Editing a minibinder against the DNA polymerase III alpha subunit

The starting design was a 92-residue helical minibinder that lay with its third helix against the target, the alpha subunit of DNA polymerase III from Lacrimispora sp. The target sequence used may represent a single domain of that protein.

Target sequence: MPLAYLCCILCPLEQKSFNYETMCRGKEKLEYYMADLKRKKANHEIAKKDEDALGDMKVVQEMYARGFEFMPIDIYKAKAHEFQIIDNKLMPSLDTIEGLGEKAADGLVEAVANQSGPFVSKNELREKSKLSKTVIETMSSLGLLEGMPEDSQLSIFDF

Starting design: SREERVRILNAEFERLKARMEELMQRAKEYYASPDSTEEDYRELVRQARELLARLRTLKAEREEVAIPTYEDDRIIRVLEIFIIMIERFLAQ

Predicted structure:
Amino acid sequence: MPLAYLCCILCPLEQKSFNYETMCRGKEKLEYYMADLKRKKANHEIAKKDEDALGDMKVVQEMYARGFEFMPIDIYKAKAHEFQIIDNKLMPSLDTIEGLGEKAADGLVEAVANQSGPFVSKNELREKSKLSKTVIETMSSLGLLEGMPEDSQLSIFDF
Amino acid sequence: SREERVRILNAEFERLKARMEELMQRAKEYYASPDSTEEDYRELVRQARELLARLRTLKAEREEVAIPTYEDDRIIRVLEIFIIMIERFLAQ
């Protein structure tokens, strides 16, 4: 059974433990976070949630070893709950973003579908998608909102 | 050769990114200057729109030779936001 097929099947069932930042942004980042969790496990300090996440990370590590790659999430193309194969890379689903659960991911997809161009500010995105400020900040820290100032008024410090 | 074509298309993409950065820097300079005029901003928008058209054409050419274009999409969206923001500023 192909490893990529297993990931697609397991991802919806393991949604809380699957994370874009830690698993889908390259082998080096993945292994950095895995090392931290392995240290906690060796010291008997690991929570059940993190132990489950380590199991998922081992699957993703095998995917990288086999030459599979993820591409960055594009909020205008990503699906709420399904990974996609685009240009021989996997675009993760929106629900792999920390804090962006099932209903929030659906809301973002709907907001994008109702938009004729890019969101021009983080405030506009927040209002139209009804995402929390914390989720917007997380998305911004992950590089998903590049070029968006806080508000829609011109500000050269936000370019 | 395809390999040579890919190098040419990637070099052009980097050149257009640098031009976008230059336009964005000019916008910062205009905003900070008491001498900047509405015409300065309108010329900037015209050049940004020309650049946007070139980026869209280049994206299609890069897709024809299977170059991944997620960075092209990212850059295009940044430029679109830049244009919209300046146009809104001018409309006030």

Near the beginning of helix 3, the binder's Tyr70 rested on target Met71 and Pro72. Binder Asp73, Arg74 and Arg77 formed salt bridges with target Lys77, Glu146 and Asp74, respectively. Farther along, binder Val78, Ile81, Ile84 and Met85 covered a largely nonpolar target surface that included Pro118, Val120, Gly147 and Pro149. Binder Phe82, joined by Met24 from helix 1, leaned against target Phe159.

All structures and outcomes here came from computational prediction, and none was measured. Each step edited the best design so far, called the baseline, and was compared with it.

The first step made the edit Y70S, and the resulting binder was predicted to underperform the baseline. The tyrosine ring had covered target Met71 and Pro72, whereas serine only grazed Met71 and Asp87. Elsewhere, binder Tyr31 lost contact with target Ile156. Serine was probably too small to replace the ring's packing surface, and tyrosine stayed.

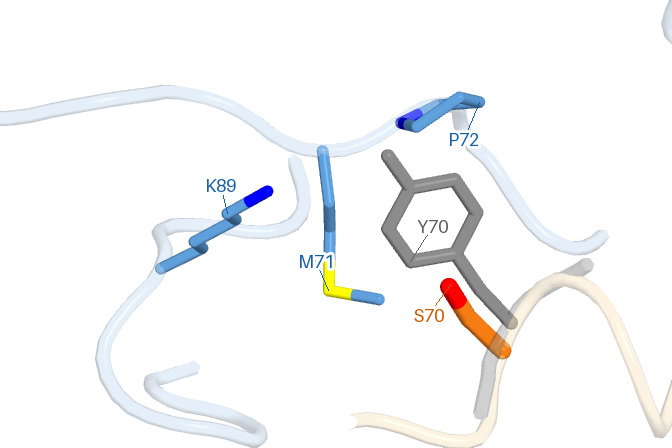
Y70S beside target Met71, Pro72 and Lys89, with the old side chain in gray, the new one in orange and target residues in blue. The close-ups each come from a single predicted structure, whose polar contacts are dashed; the description keeps to bonds found in a majority of the models.

With Y70I, the modelled interface was worse than that of the baseline. Isoleucine kept the contact with target Met71 and reached Lys77, but gave up Pro72. Nonpolar character alone apparently could not substitute for the reach and flat shape of tyrosine, and the edit was dropped.

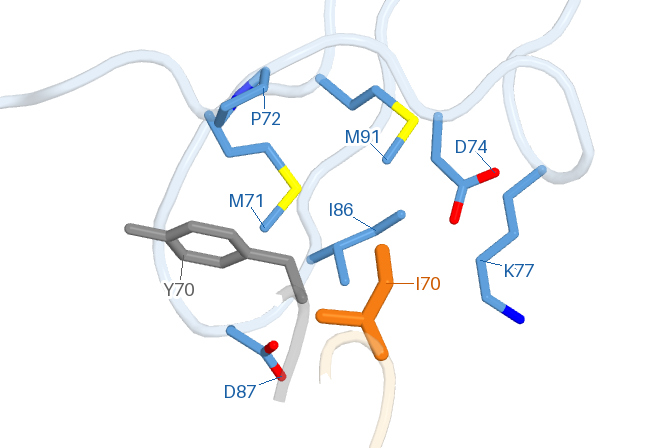
Y70I among target Met71, Pro72, Asp74, Lys77 and their neighbors.

Given Y70D, the variant was expected to fall far short of the baseline in binding. It could not be placed reliably on the target, so its contacts were unknown. A short, charged side chain is costly to strip of water and would plausibly be a poor partner for target Met71 and Pro72.

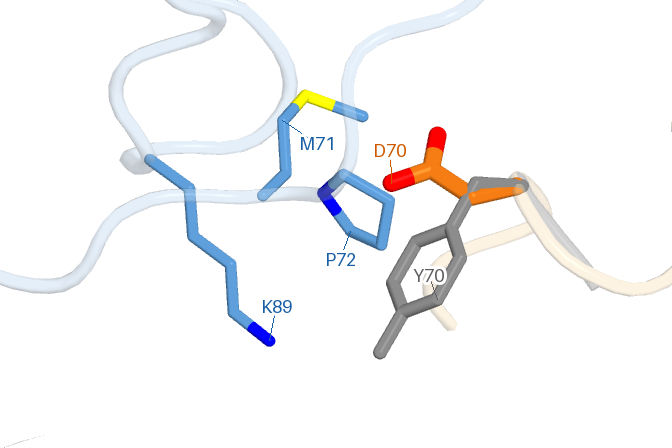
Y70D overlaid on the baseline pose, near target Met71, Pro72 and Lys89.

When the binder took on F89A, its predicted engagement with the target was roughly preserved. Phe89, near the end of helix 3, had only brushed target Leu154, and alanine made no lasting contact. The ring seemed to contribute little in this design, but removing it brought no gain, so the baseline stood.

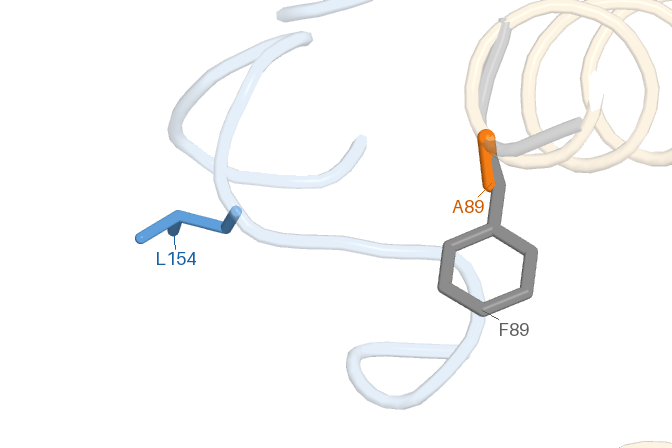
F89A next to target Leu154.

The edit M85L gave a better binder in the prediction. Methionine had touched target Pro149, Ser152, Leu154 and Phe159; leucine kept all but Leu154 and added Val120. Leucine is similarly nonpolar, but branched and less flexible, and may have fitted more snugly between Val120 and Pro149. M85L was carried forward into the baseline.

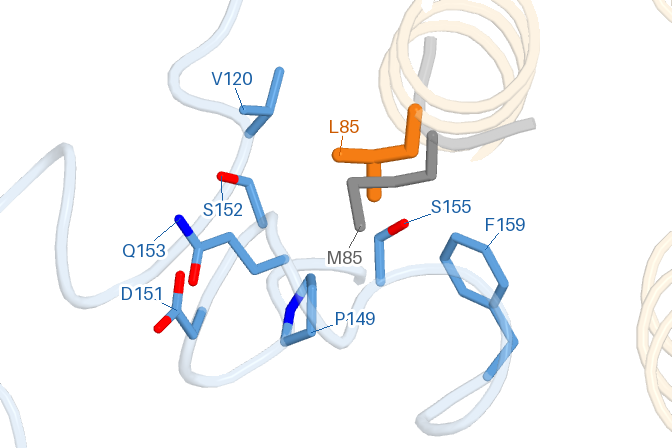
M85L among target Val120, Pro149, Ser152, Phe159 and their neighbors.

The binder with F82I was predicted to bind less well than this new baseline. Both side chains lay against target Phe159, so the contacts alone did not explain the difference. One possibility was that two aromatic rings fitted together better than a ring and a branched aliphatic group. Phe82 was retained.

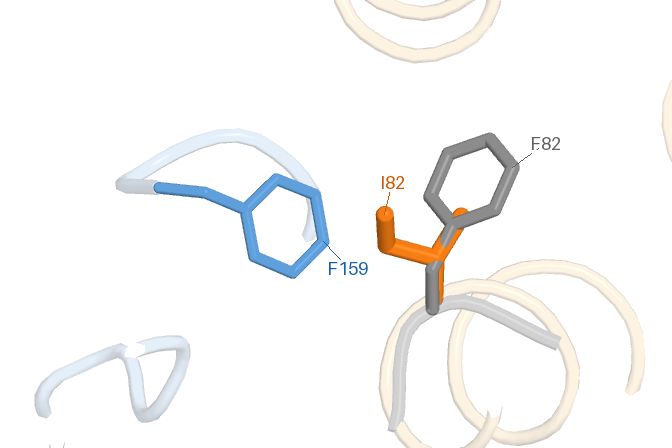
F82I beside target Phe159.

For the pair D73S/F82I, the computed interface was far worse than the baseline's, and no dependable pose emerged. Binder Asp73 had sat close to the like charge of target Asp74, but it had also formed a salt bridge with target Lys77. A neutral serine would remove both the repulsion and the attraction. Since F82I alone had cost less, the salt bridge may have been the more important of the two, although D73S was never tried by itself.

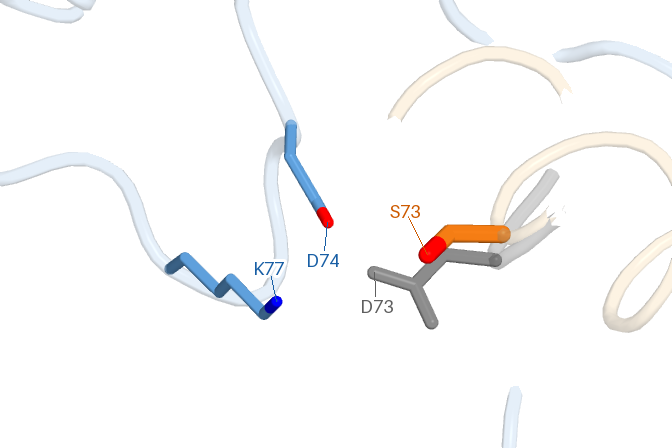
D73S with target Asp74 and Lys77.

With R74Y, the variant was expected to bind much more weakly than the baseline. Binder Arg74 had paired with target Glu146 in the starting design but only skimmed it in the current one, and the tyrosine variant had no trustworthy placement. So light a contact hardly accounted for so large a loss. The positive charge may have mattered at a distance, or the rigid ring may have been hard to accommodate.

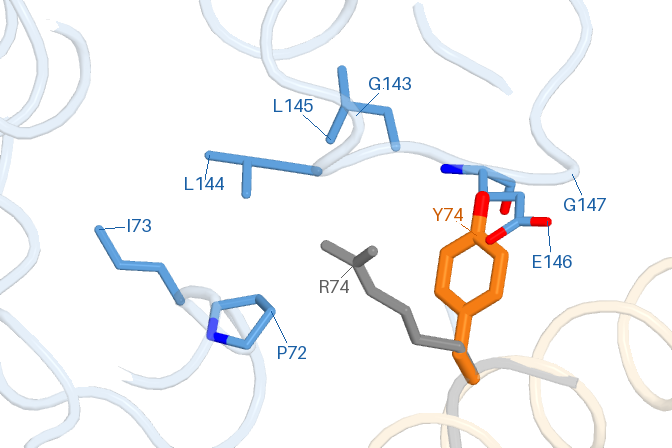
R74Y overlaid on the baseline pose, near target Pro72, Ile73 and the stretch from Gly143 to Gly147.

When the binder acquired M24R/R49K, its predicted engagement was enhanced. On helix 1, Arg24 lay against target Phe159 as methionine had done. On helix 2, position 49 made no stable target contact as either arginine or lysine. Arginine can offer an aromatic ring both a long aliphatic stem and a favorable positive charge, but the contacts showed no clear cause, and neither edit was tested alone. Both joined M85L in the baseline.

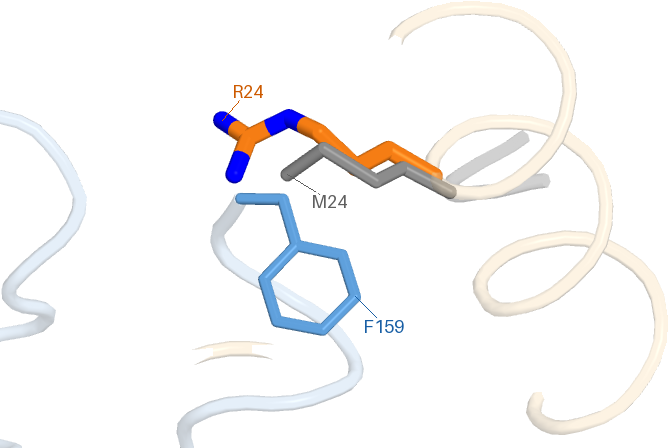
M24R beside target Phe159.

The binder with R77I was predicted to underperform the updated baseline by a wide margin. Arg77, in the middle of helix 3, had formed a salt bridge with target Asp74 while lying against Tyr76. Isoleucine has neither the charge nor the length to do both, which may explain why the variant found no convincing pose.

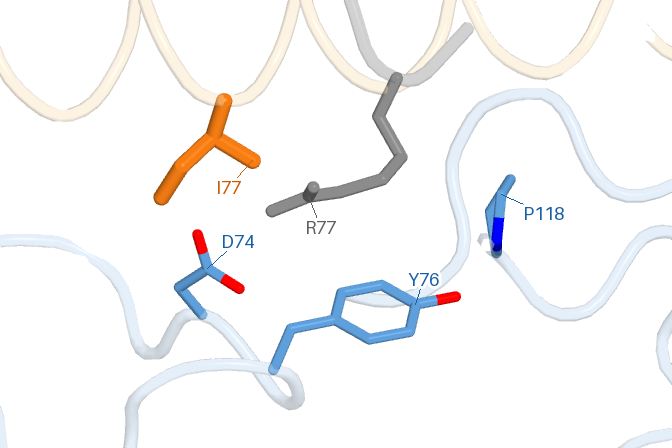
R77I overlaid on the baseline pose, with target Asp74, Tyr76 and Pro118.

The modelled interface for R88M was much poorer than that of the baseline. Binder Arg88 had made only glancing contact with target Val120 and Glu124, yet the methionine variant could not be positioned with confidence. The contacts left this unexplained, though a longer-range attraction to the negatively charged Glu124 may have been lost.

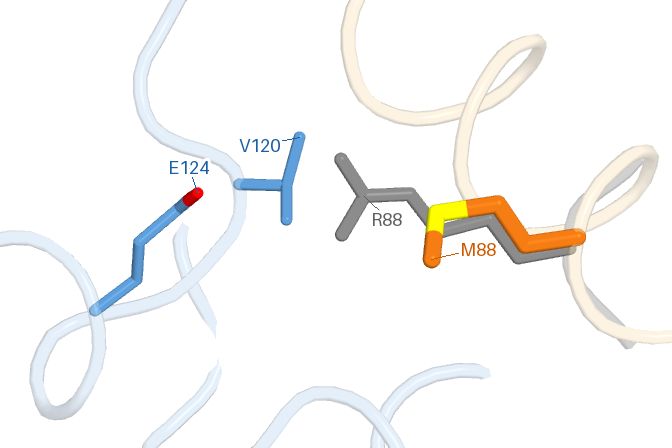
R88M overlaid on the baseline pose, with target Val120 and Glu124.

Given I81N, the variant was expected to trail far behind the baseline in binding. Ile81 had nestled against target Pro118, Val120 and Gly147. Asparagine held no steady contact, and the binder adopted a different pose. A polar amide is poorly suited to burial against such a surface, and the result suggested that Ile81 had been a hydrophobic anchor.

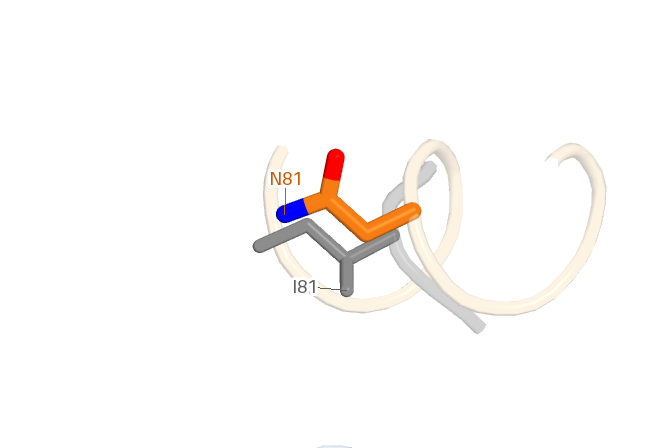
I81N with the baseline binder overlaid on the variant's pose and no target residue near enough to be drawn.

When F82I was tried again, now on the baseline containing M24R/R49K, predicted engagement was severely impaired. As before, both phenylalanine and isoleucine touched target Phe159, so the contacts did not reveal why the penalty had grown. The comparison showed that the cost of an edit can depend on the surrounding sequence.

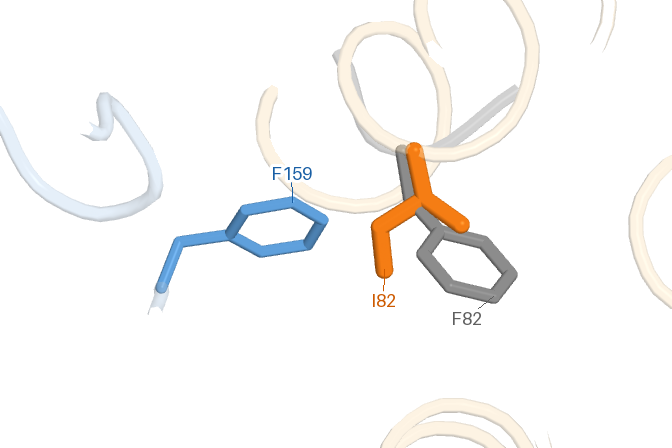
F82I and the nearby target residue Phe159.

The pair Y70H/L85F yielded a far worse binder in the prediction. In this baseline, Tyr70 rested on target Met71, Pro72 and Lys89 and formed a hydrogen bond to Lys89; histidine kept only Met71. Leu85 touched target Val120, Pro149 and Ser152, and the bulkier phenylalanine exchanged Val120 for Ser155. Binder Arg24 also lost target Phe159, and binder Asp73 no longer sat close to target Asp74. Either edit could have disturbed the fit, and their effects could not be separated.

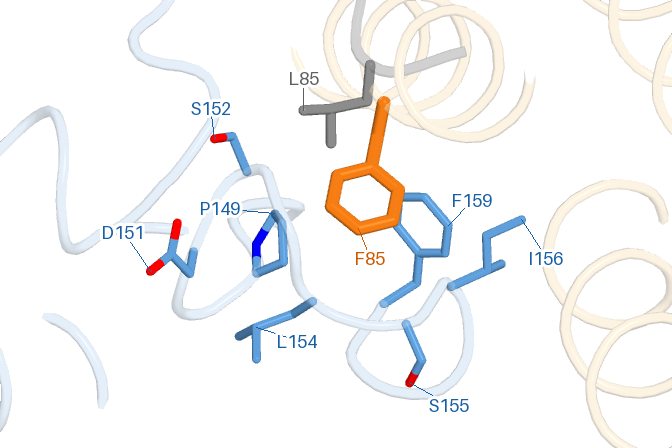
L85F among target Pro149, Ser152, Ser155 and their neighbors.

The binder with L85H was predicted to bind more weakly than the baseline. Histidine kept target Pro149 and Ser152, but replaced leucine's packing against Val120 with a hydrogen bond to that residue's backbone. Binder Phe89 gained a contact with target Phe157, while binder Ile84 lost one with target Pro118. The new interactions apparently did not repay the lost nonpolar packing, and leucine stayed.

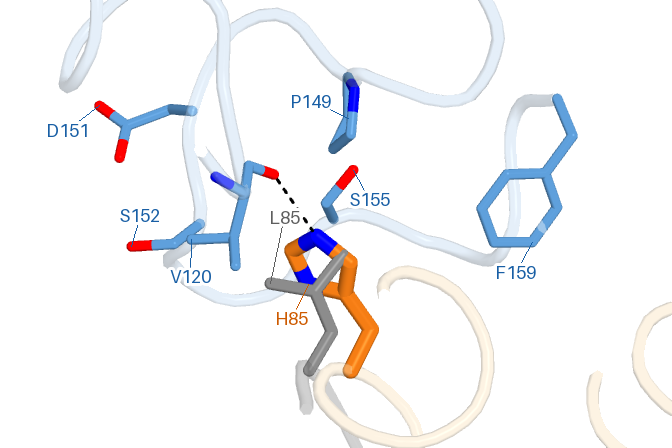
L85H with target Val120, Pro149, Ser152 and surrounding residues.

For Y70L, the computed interface was worse than the baseline's. Leucine touched target Met71, Asp74, Lys77 and Met91, but lost Pro72 and Lys89, including the hydrogen bond. Binder Ile84 also lost target Pro118, and binder Asp73 was no longer near target Asp74. As with isoleucine at position 70, new neighbors did not seem to make up for those of the tyrosine ring.

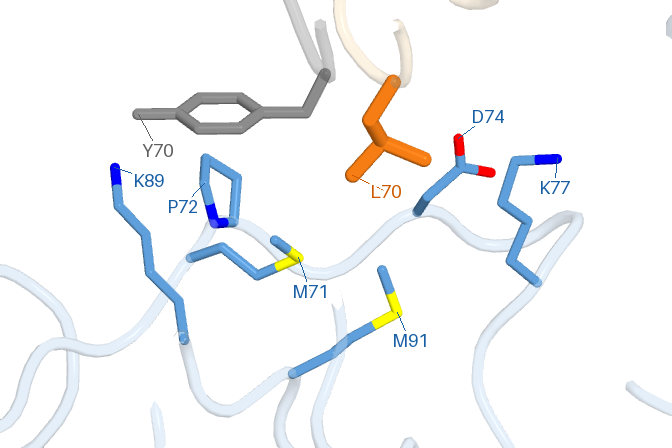
Y70L among target Met71, Pro72, Asp74, Lys77, Lys89 and Met91.

The best design overall carried M24R/R49K/M85L. It was predicted to bind far better than the starting design, and its interface was modelled with confidence.

Final design: SREERVRILNAEFERLKARMEELRQRAKEYYASPDSTEEDYRELVRQAKELLARLRTLKAEREEVAIPTYEDDRIIRVLEIFIILIERFLAQ

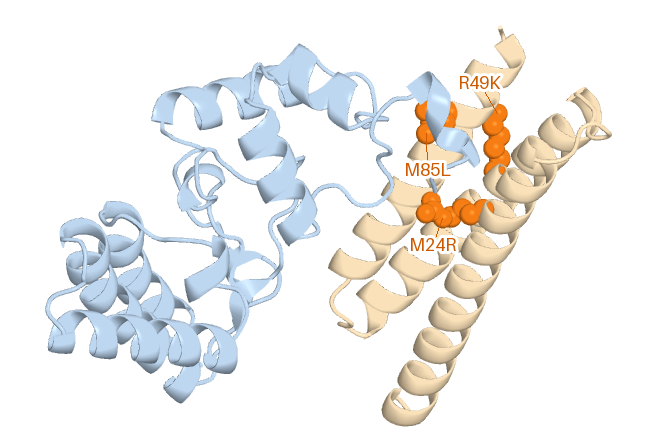
The whole final complex, with the target in pale blue, the binder in pale orange and the side chains that differ from the start as orange spheres.

Against this target, the predictions favored a binder whose third helix carried most of the interface. At one end they preferred tyrosine at position 70, lying on target Met71 and Pro72 and hydrogen bonding to Lys89. Next came a charged stretch, with binder Asp73, Arg74 and Arg77 opposite target Lys77, Glu146 and Asp74. Beyond it, the target surface around Pro118, Val120 and Pro149 suited aliphatic side chains, notably binder Ile81 and Leu85, with Arg88 retained at the edge. Target Phe159 was best met by the binder's aromatic Phe82, accompanied in the final model by Arg24 and Lys28, although Arg24 was favored only as part of a pair with Lys49.

The predictions argued against smaller or aliphatic replacements at binder position 70, uncharged replacements for the arginines at 74, 77 and 88, polar side chains at 81 or 85, and isoleucine at 82. Position 89 tolerated alanine in the starting design, but Arg88 showed that a light contact did not always mark a residue as free to change.